# Side-chain substitutions in a nanobody against an AraC-type regulator

The target is a putative transcriptional regulator from Enterobacterales, containing an amidase domain and an AraC-type DNA-binding HTH domain.

Target sequence: MVLLIEQYLTRPLTPAGLASEVALSERQLNRLFHAEFGKTTREFIRSARLRYACWLLKNSQQSVTDIGLRMGFSDCAHFIRHFQTEYGCTPGVWRTSQGYEHM

Starting nanobody, numbered sequentially along the chain: EVQLVESGGGLVQAGGSLRLSCAASGFTLSSGTSGWYRQAPGKQRVVVASIFRLGSTLYSNSVKGRFTISRDNAKNTVYLQMNSLKPEDTAVYYCAKLRGNGFLIINPTDAYWGQGTQVTVSS

All structures and effects on binding described here come from computation, and none has been measured in an experiment.

## Trial 1: Arg53 to Leu and Leu58 to Phe

Both substitutions are in the binder's CDR2. Arg53 hydrogen-bonds through its backbone to target Glu36, while Leu58 rests on target Val22, Leu24 and Leu32.

The pair is predicted to be strongly deleterious, so the starting design remains the current lead. The variant has no reliable docked position. A rigid phenyl ring may fit the aliphatic patch less well than leucine, but losing the arginine could also be responsible.

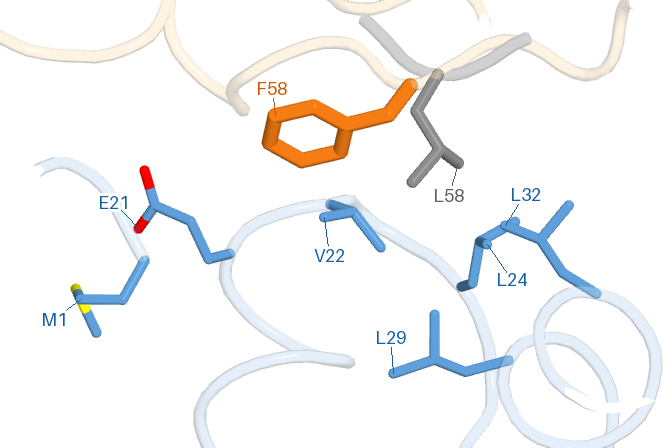
Leu58 to Phe near target Val22, Leu24, Leu29 and Leu32, with the old side chain in gray, the new one in orange and target residues in blue. In every panel, a dashed line is a polar contact in that particular model; the discussion ignores those that don't recur across predictions.

## Trial 2: Asn107 to Phe

Binder Asn107, in CDR3, lies against Trp55 on a target helix.

Phenylalanine here is predicted to be beneficial, and this variant becomes the current lead. The ring keeps the contact with target Trp55 and also reaches Arg51 and Tyr52. Two aromatic side chains and an arginine offer broad, flat surfaces, which probably suit a ring better than a small polar amide. The gain comes even though binder Asn61 loses a hydrogen bond to the backbone of target Ser20, and binder Leu104 leaves target Ala48.

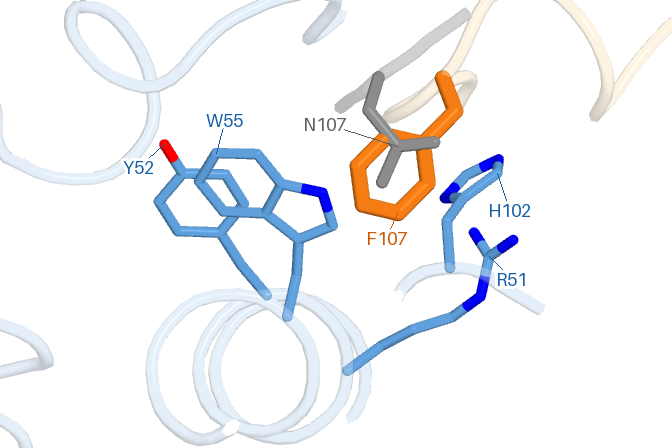
Asn107 to Phe beside target Arg51, Tyr52 and Trp55.

## Trial 3: Leu104 to Asp and Phe107 to Asn

In the current lead's CDR3, Leu104 touches target Phe44, and Phe107 covers target Arg51, Tyr52 and Trp55.

Making both polar is predicted to be deleterious, and neither substitution is kept. The nanobody shifts on the target, leaving Asp104 against target Tyr8 and Asn107 only grazing it. Binder Phe103 also loses target Phe33. The loop plausibly needs hydrophobic side chains to stay seated on this largely nonpolar surface.

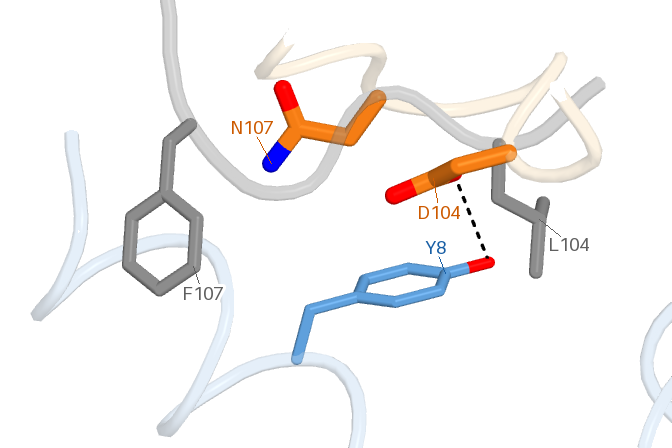
Leu104 to Asp and Phe107 to Asn near target Tyr8, with the old binder laid onto the new pose.

## Trial 4: Asn101 to Gly and Phe107 to Asn

Binder Asn101, in CDR3, hydrogen-bonds to the backbone of target Glu36 and touches target Phe37. Its side chain is removed together with the Phe107 ring that meets target Arg51, Tyr52 and Trp55.

The predicted effect is strongly deleterious, and the current lead stands. No dependable complex emerges. Giving up contacts at two points of the loop may leave it poorly anchored, though this does not show that either substitution would cost so much alone.

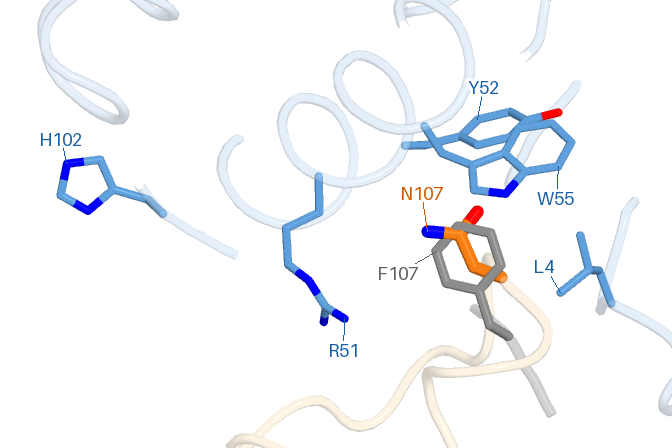
Phe107 to Asn with target Leu4, Arg51, Tyr52 and Trp55.

## Trial 5: Leu54 to Ile and Phe107 to Leu

Binder Leu54, in CDR2, leans on target Glu36 and bonds to it through the backbone. Binder Phe107 spans target Arg51, Tyr52 and Trp55.

This combination is predicted to be deleterious and is dropped. Ile54 keeps both interactions and adds target Ala35, but binder Ser56 loses its packing on target Leu32 and Glu36. Leu107 reaches target Tyr52 and Trp55 but misses Arg51, which suggests that hydrophobicity alone may not replace a flat ring.

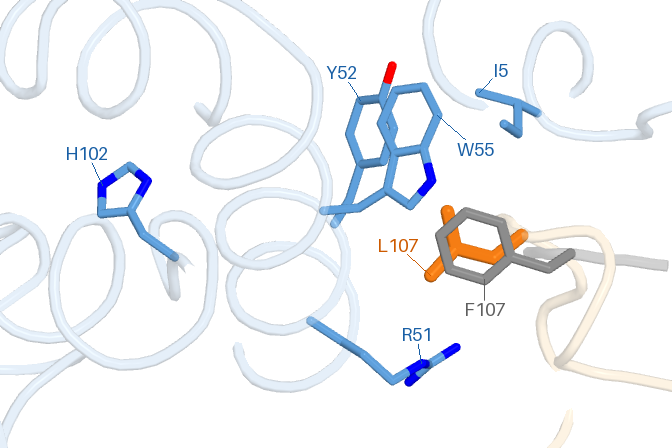
Phe107 to Leu among target Ile5, Arg51, Tyr52 and Trp55.

## Trial 6: Phe107 to His

Here the only change is to the binder ring that lies across target Arg51, Tyr52 and Trp55.

Histidine is predicted to be deleterious, so phenylalanine stays. His107 touches only target Trp55, as the original asparagine did, and binder Leu104 loses target Phe44. The smaller, more polar imidazole probably covers this patch less effectively.

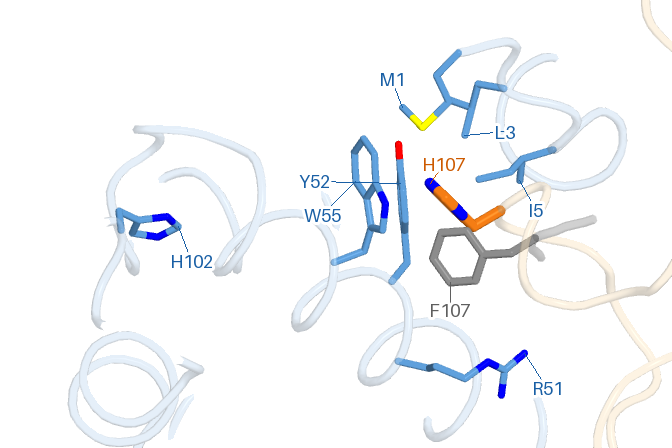
Phe107 to His next to target Arg51, Tyr52 and Trp55.

## Trial 7: Phe52 to Leu and Phe107 to Tyr

Binder Phe52, in CDR2, sits against target Leu32, Glu36 and Phe37, while binder Phe107 contacts target Arg51, Tyr52 and Trp55.

Together these substitutions are predicted to be strongly deleterious, and both are discarded. The nanobody cannot be placed with confidence, so contacts offer no explanation. Leucine has less surface than phenylalanine, and tyrosine adds a hydroxyl that needs room and a polar partner. Either could matter.

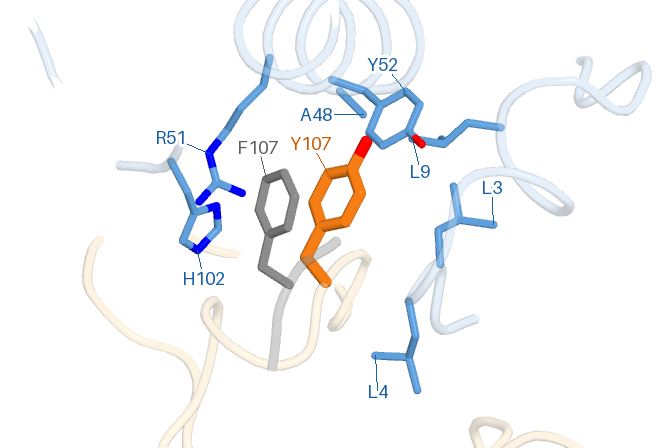
Phe107 to Tyr near target Ala48, Arg51 and Tyr52, with the variant laid onto the earlier design's pose.

## Trial 8: Phe52 to Leu and Phe107 to Asn

The same binder residues change: Phe52, on target Leu32, Glu36 and Phe37, and Phe107, on target Arg51, Tyr52 and Trp55.

This pair is predicted to be deleterious, leaving the current lead unchanged. Leu52 no longer reaches target Phe37, Asn107 retains only target Trp55, and binder Ser56 loses its hydrogen bonds to target Glu36. Reduced coverage of both patches is a likely cause. The penalty is milder than in trial 7, so alongside Leu52, tyrosine at 107 fares worse than asparagine despite resembling phenylalanine.

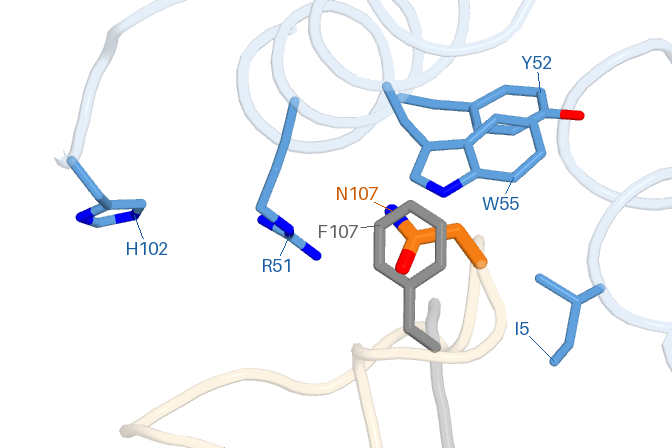
Phe107 to Asn alongside target Ile5, Arg51, Tyr52 and Trp55.

## Trial 9: Leu104 to Arg and Asp110 to Asn

In the binder's CDR3, Leu104 contacts target Phe44, and Asp110 forms a salt bridge with target Arg51.

The change is predicted to be strongly deleterious and is not carried forward. There is no trustworthy model of the bound variant. Both substitutions make the loop more positive, which probably suits neither the target's arginine nor its nonpolar surroundings.

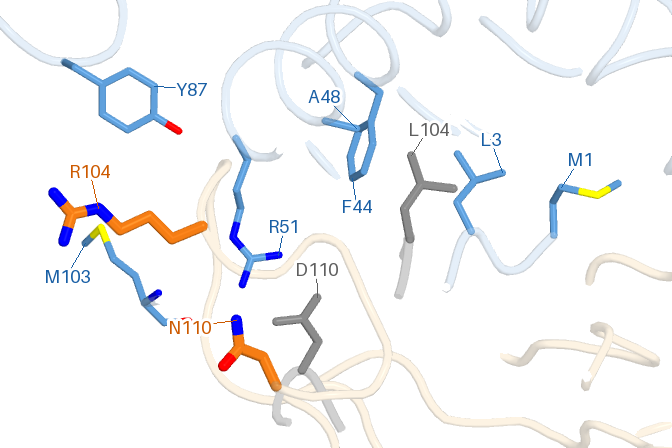
Leu104 to Arg and Asp110 to Asn near target Phe44, Ala48 and Arg51, with the variant laid onto the earlier design's pose.

## Trial 10: Phe52 to His and Gly102 to Asn

Binder Phe52 rests on target Leu32, Glu36 and Phe37. Binder Gly102, in CDR3, only brushes target Phe37 and Phe44.

A strongly deleterious effect is predicted, and the current lead is retained. How the variant would dock is unresolved. Both substitutions put polar groups near the target's phenylalanines, and replacing glycine may also restrict the loop's backbone, but these possibilities cannot be separated.

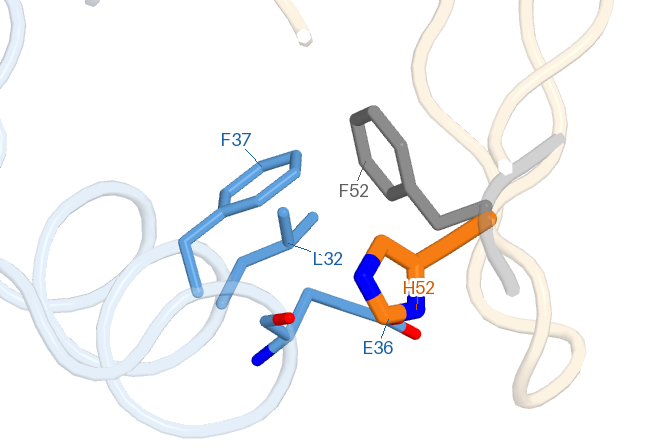
Phe52 to His by target Leu32, Glu36 and Phe37, with the variant laid onto the earlier design's pose.

## Trial 11: Asn101 to Gly and Ile105 to Pro

Within the binder's CDR3, Asn101 bonds to the backbone of target Glu36 and touches target Phe37, while Ile105 contacts target Leu4.

The pair is predicted to be beneficial, and both join Phe107 in the current lead. Gly101 makes no consistent contact, and Pro105 lies against target Tyr8. The binder's framework also engages: Gln44 hydrogen-bonds to the backbone of target Gln7, Val46 touches target Tyr8, and Val47 forms a backbone-to-backbone hydrogen bond with that tyrosine.

Glycine permits unusual backbone angles and proline restricts them, so together they may reshape CDR3 and let the framework meet the target. Gly101 also appeared in trial 4, which suggests that its partner substitution matters. Neither residue can be credited alone.

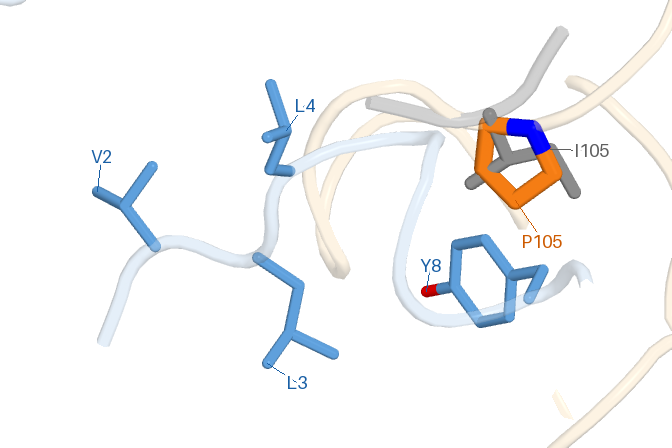
Ile105 to Pro with target Val2, Leu3, Leu4 and Tyr8.

## Trial 12: Asp110 to Trp

Binder Asp110 pairs with target Arg51 in a salt bridge.

Tryptophan is predicted to be strongly deleterious, so aspartate is kept. The variant finds no convincing binding arrangement. Loss of the charge pair is a likely reason and would also fit trial 9, although the bulky indole may add a steric cost.

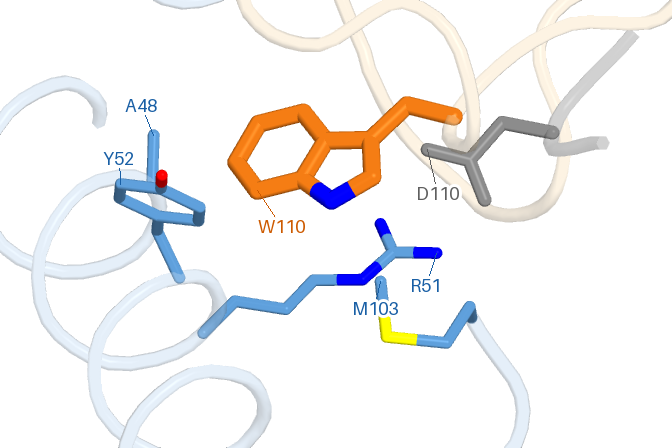
Asp110 to Trp near target Ala48, Arg51 and Tyr52.

## Trial 13: Leu104 to Met and Ile106 to Leu

In the current lead's CDR3, Leu104 touches target Ile5 and Leu9, and Ile106 touches target Ile5, Ala48 and Arg51.

These substitutions are predicted to be deleterious and are set aside. Met104 has no lasting contact, and Leu106 keeps target Ala48 and Arg51 but loses Ile5. Binder Tyr37, Val46 and Val47 all lose interactions with target Tyr8. Since both replacements remain hydrophobic, side-chain shape appears to matter at one or both positions.

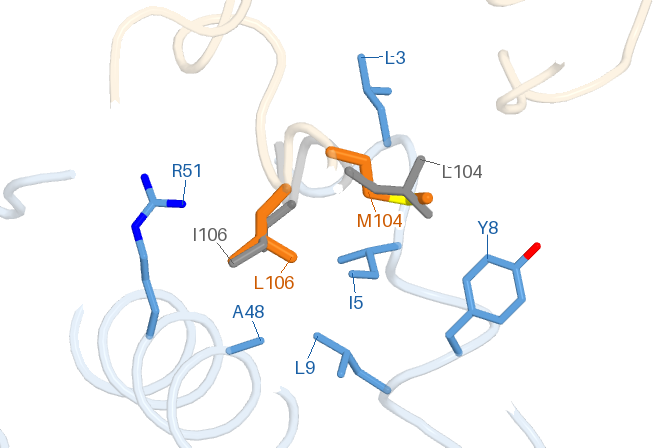
Leu104 to Met and Ile106 to Leu among target Ile5, Tyr8, Leu9, Ala48 and Arg51.

## Trial 14: Leu54 to Ser and Tyr59 to Thr

In the binder's CDR2, Leu54 lies against target Glu36 and gives it a backbone hydrogen bond. Binder Tyr59 only skims target Glu21 and Val22.

The combination is predicted to be beneficial and enters the current lead. Ser54 hydrogen-bonds to target Glu36, while Thr59 stays as peripheral as the tyrosine was. A hydroxyl may suit the carboxylate better than leucine does. However, binder Arg53 and Ser56 lose their backbone bonds to that glutamate, so the contacts explain the gain only partly, and either substitution could be its source.

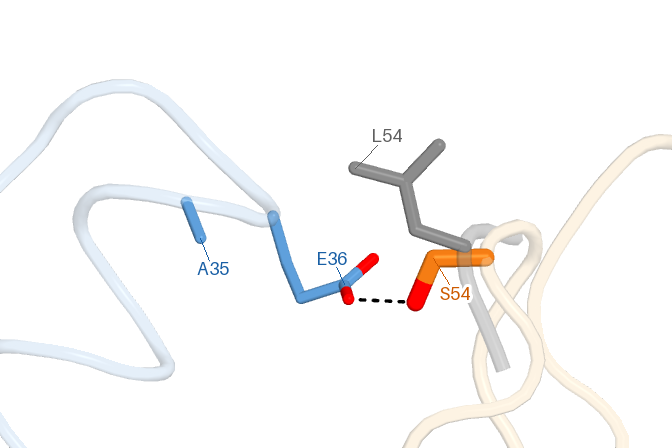
Leu54 to Ser beside target Ala35 and Glu36.

## Trial 15: Thr109 to Gly

Binder Thr109 lies in CDR3 and makes no persistent contact with the target.

Glycine here is predicted to be strongly deleterious, and threonine stays. Gly109 makes no steady contact either, yet binder Tyr37 and Val47 lose their interactions with target Tyr8, and binder Leu104 loses target Leu9. The branched threonine may support a loop shape that flexible glycine fails to hold.

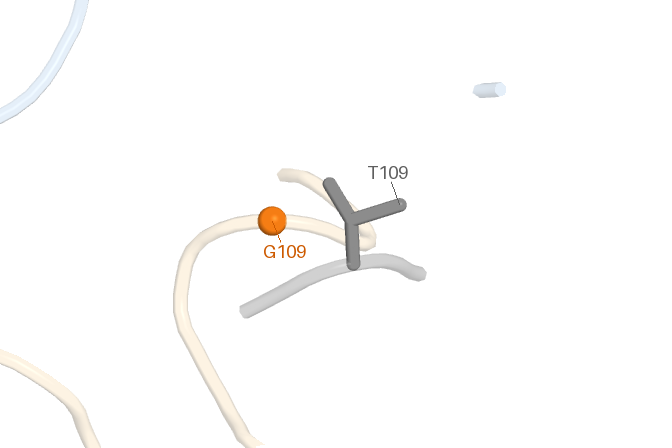
Thr109 to Gly, with no target residue close enough to be drawn.

## Trial 16: Gly100 to Asp

Binder Gly100 is another CDR3 residue with no regular partner on the target.

Aspartate is predicted to be strongly deleterious and is not adopted. Asp100 gains no stable contact. Binder Ile106 picks up target Leu9, but binder Tyr37, Val46 and Val47 lose their hold on target Tyr8. A charged side chain in place of glycine probably alters the loop enough to disturb the framework's fit.

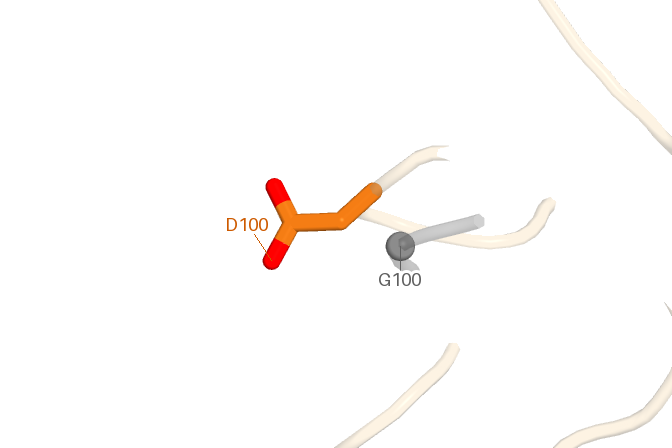
Gly100 to Asp, with no target residue within drawing distance.

## The final design and what the predictions favor

The best design is the lead from trial 14, carrying Leu54 to Ser, Tyr59 to Thr, Asn101 to Gly, Ile105 to Pro and Asn107 to Phe. It is predicted to bind far better than the start, with moderate confidence in the modelled interface.

Final sequence: EVQLVESGGGLVQAGGSLRLSCAASGFTLSSGTSGWYRQAPGKQRVVVASIFRSGSTLTSNSVKGRFTISRDNAKNTVYLQMNSLKPEDTAVYYCAKLRGGGFLPIFPTDAYWGQGTQVTVSS

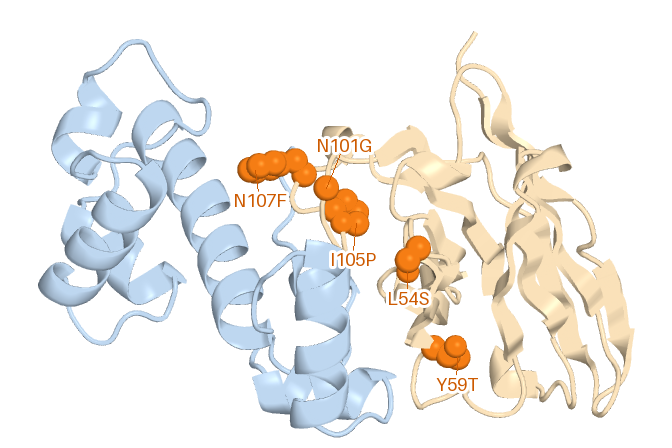
The whole final complex, with the target in pale blue, the binder in pale orange and side chains that differ from the start as orange spheres.

The predictions favor a hydrophobic CDR3 with closely fitting shapes. Binder Phe103 covers target Phe33, Phe37 and Phe44, Leu104 meets target Ile5 and Leu9, and Ile106 meets target Ala48 and Arg51. Phenylalanine is the favored residue of those tried at binder position 107, spanning target Arg51, Tyr52 and Trp55. Nearby, binder Asp110 supplies a negative charge for that arginine.

In the binder's CDR2, they favor aromatic Phe52 against target Leu32, Glu36 and Phe37, aliphatic Leu58 against target Val22, Leu29 and Leu32, and small hydrogen-bond donors at 54 and 56 for target Glu36. The binder's framework contributes too, with Asn61 and Lys64 bonding to the backbone of target Glu21 and Ala23, and Gln44 to that of target Gln7 and Leu9. Binder Tyr37, Val46, Val47 and Trp113 join Pro105 around target Tyr8.

The predictions disfavor designs that put charge at binder position 104, replace the phenylalanines at 52 or 107, or remove the acid at 110. They also favor keeping Gly101 with Pro105 and leaving Gly100 and Thr109 alone, probably because the shape of CDR3 determines whether the framework can close around target Tyr8.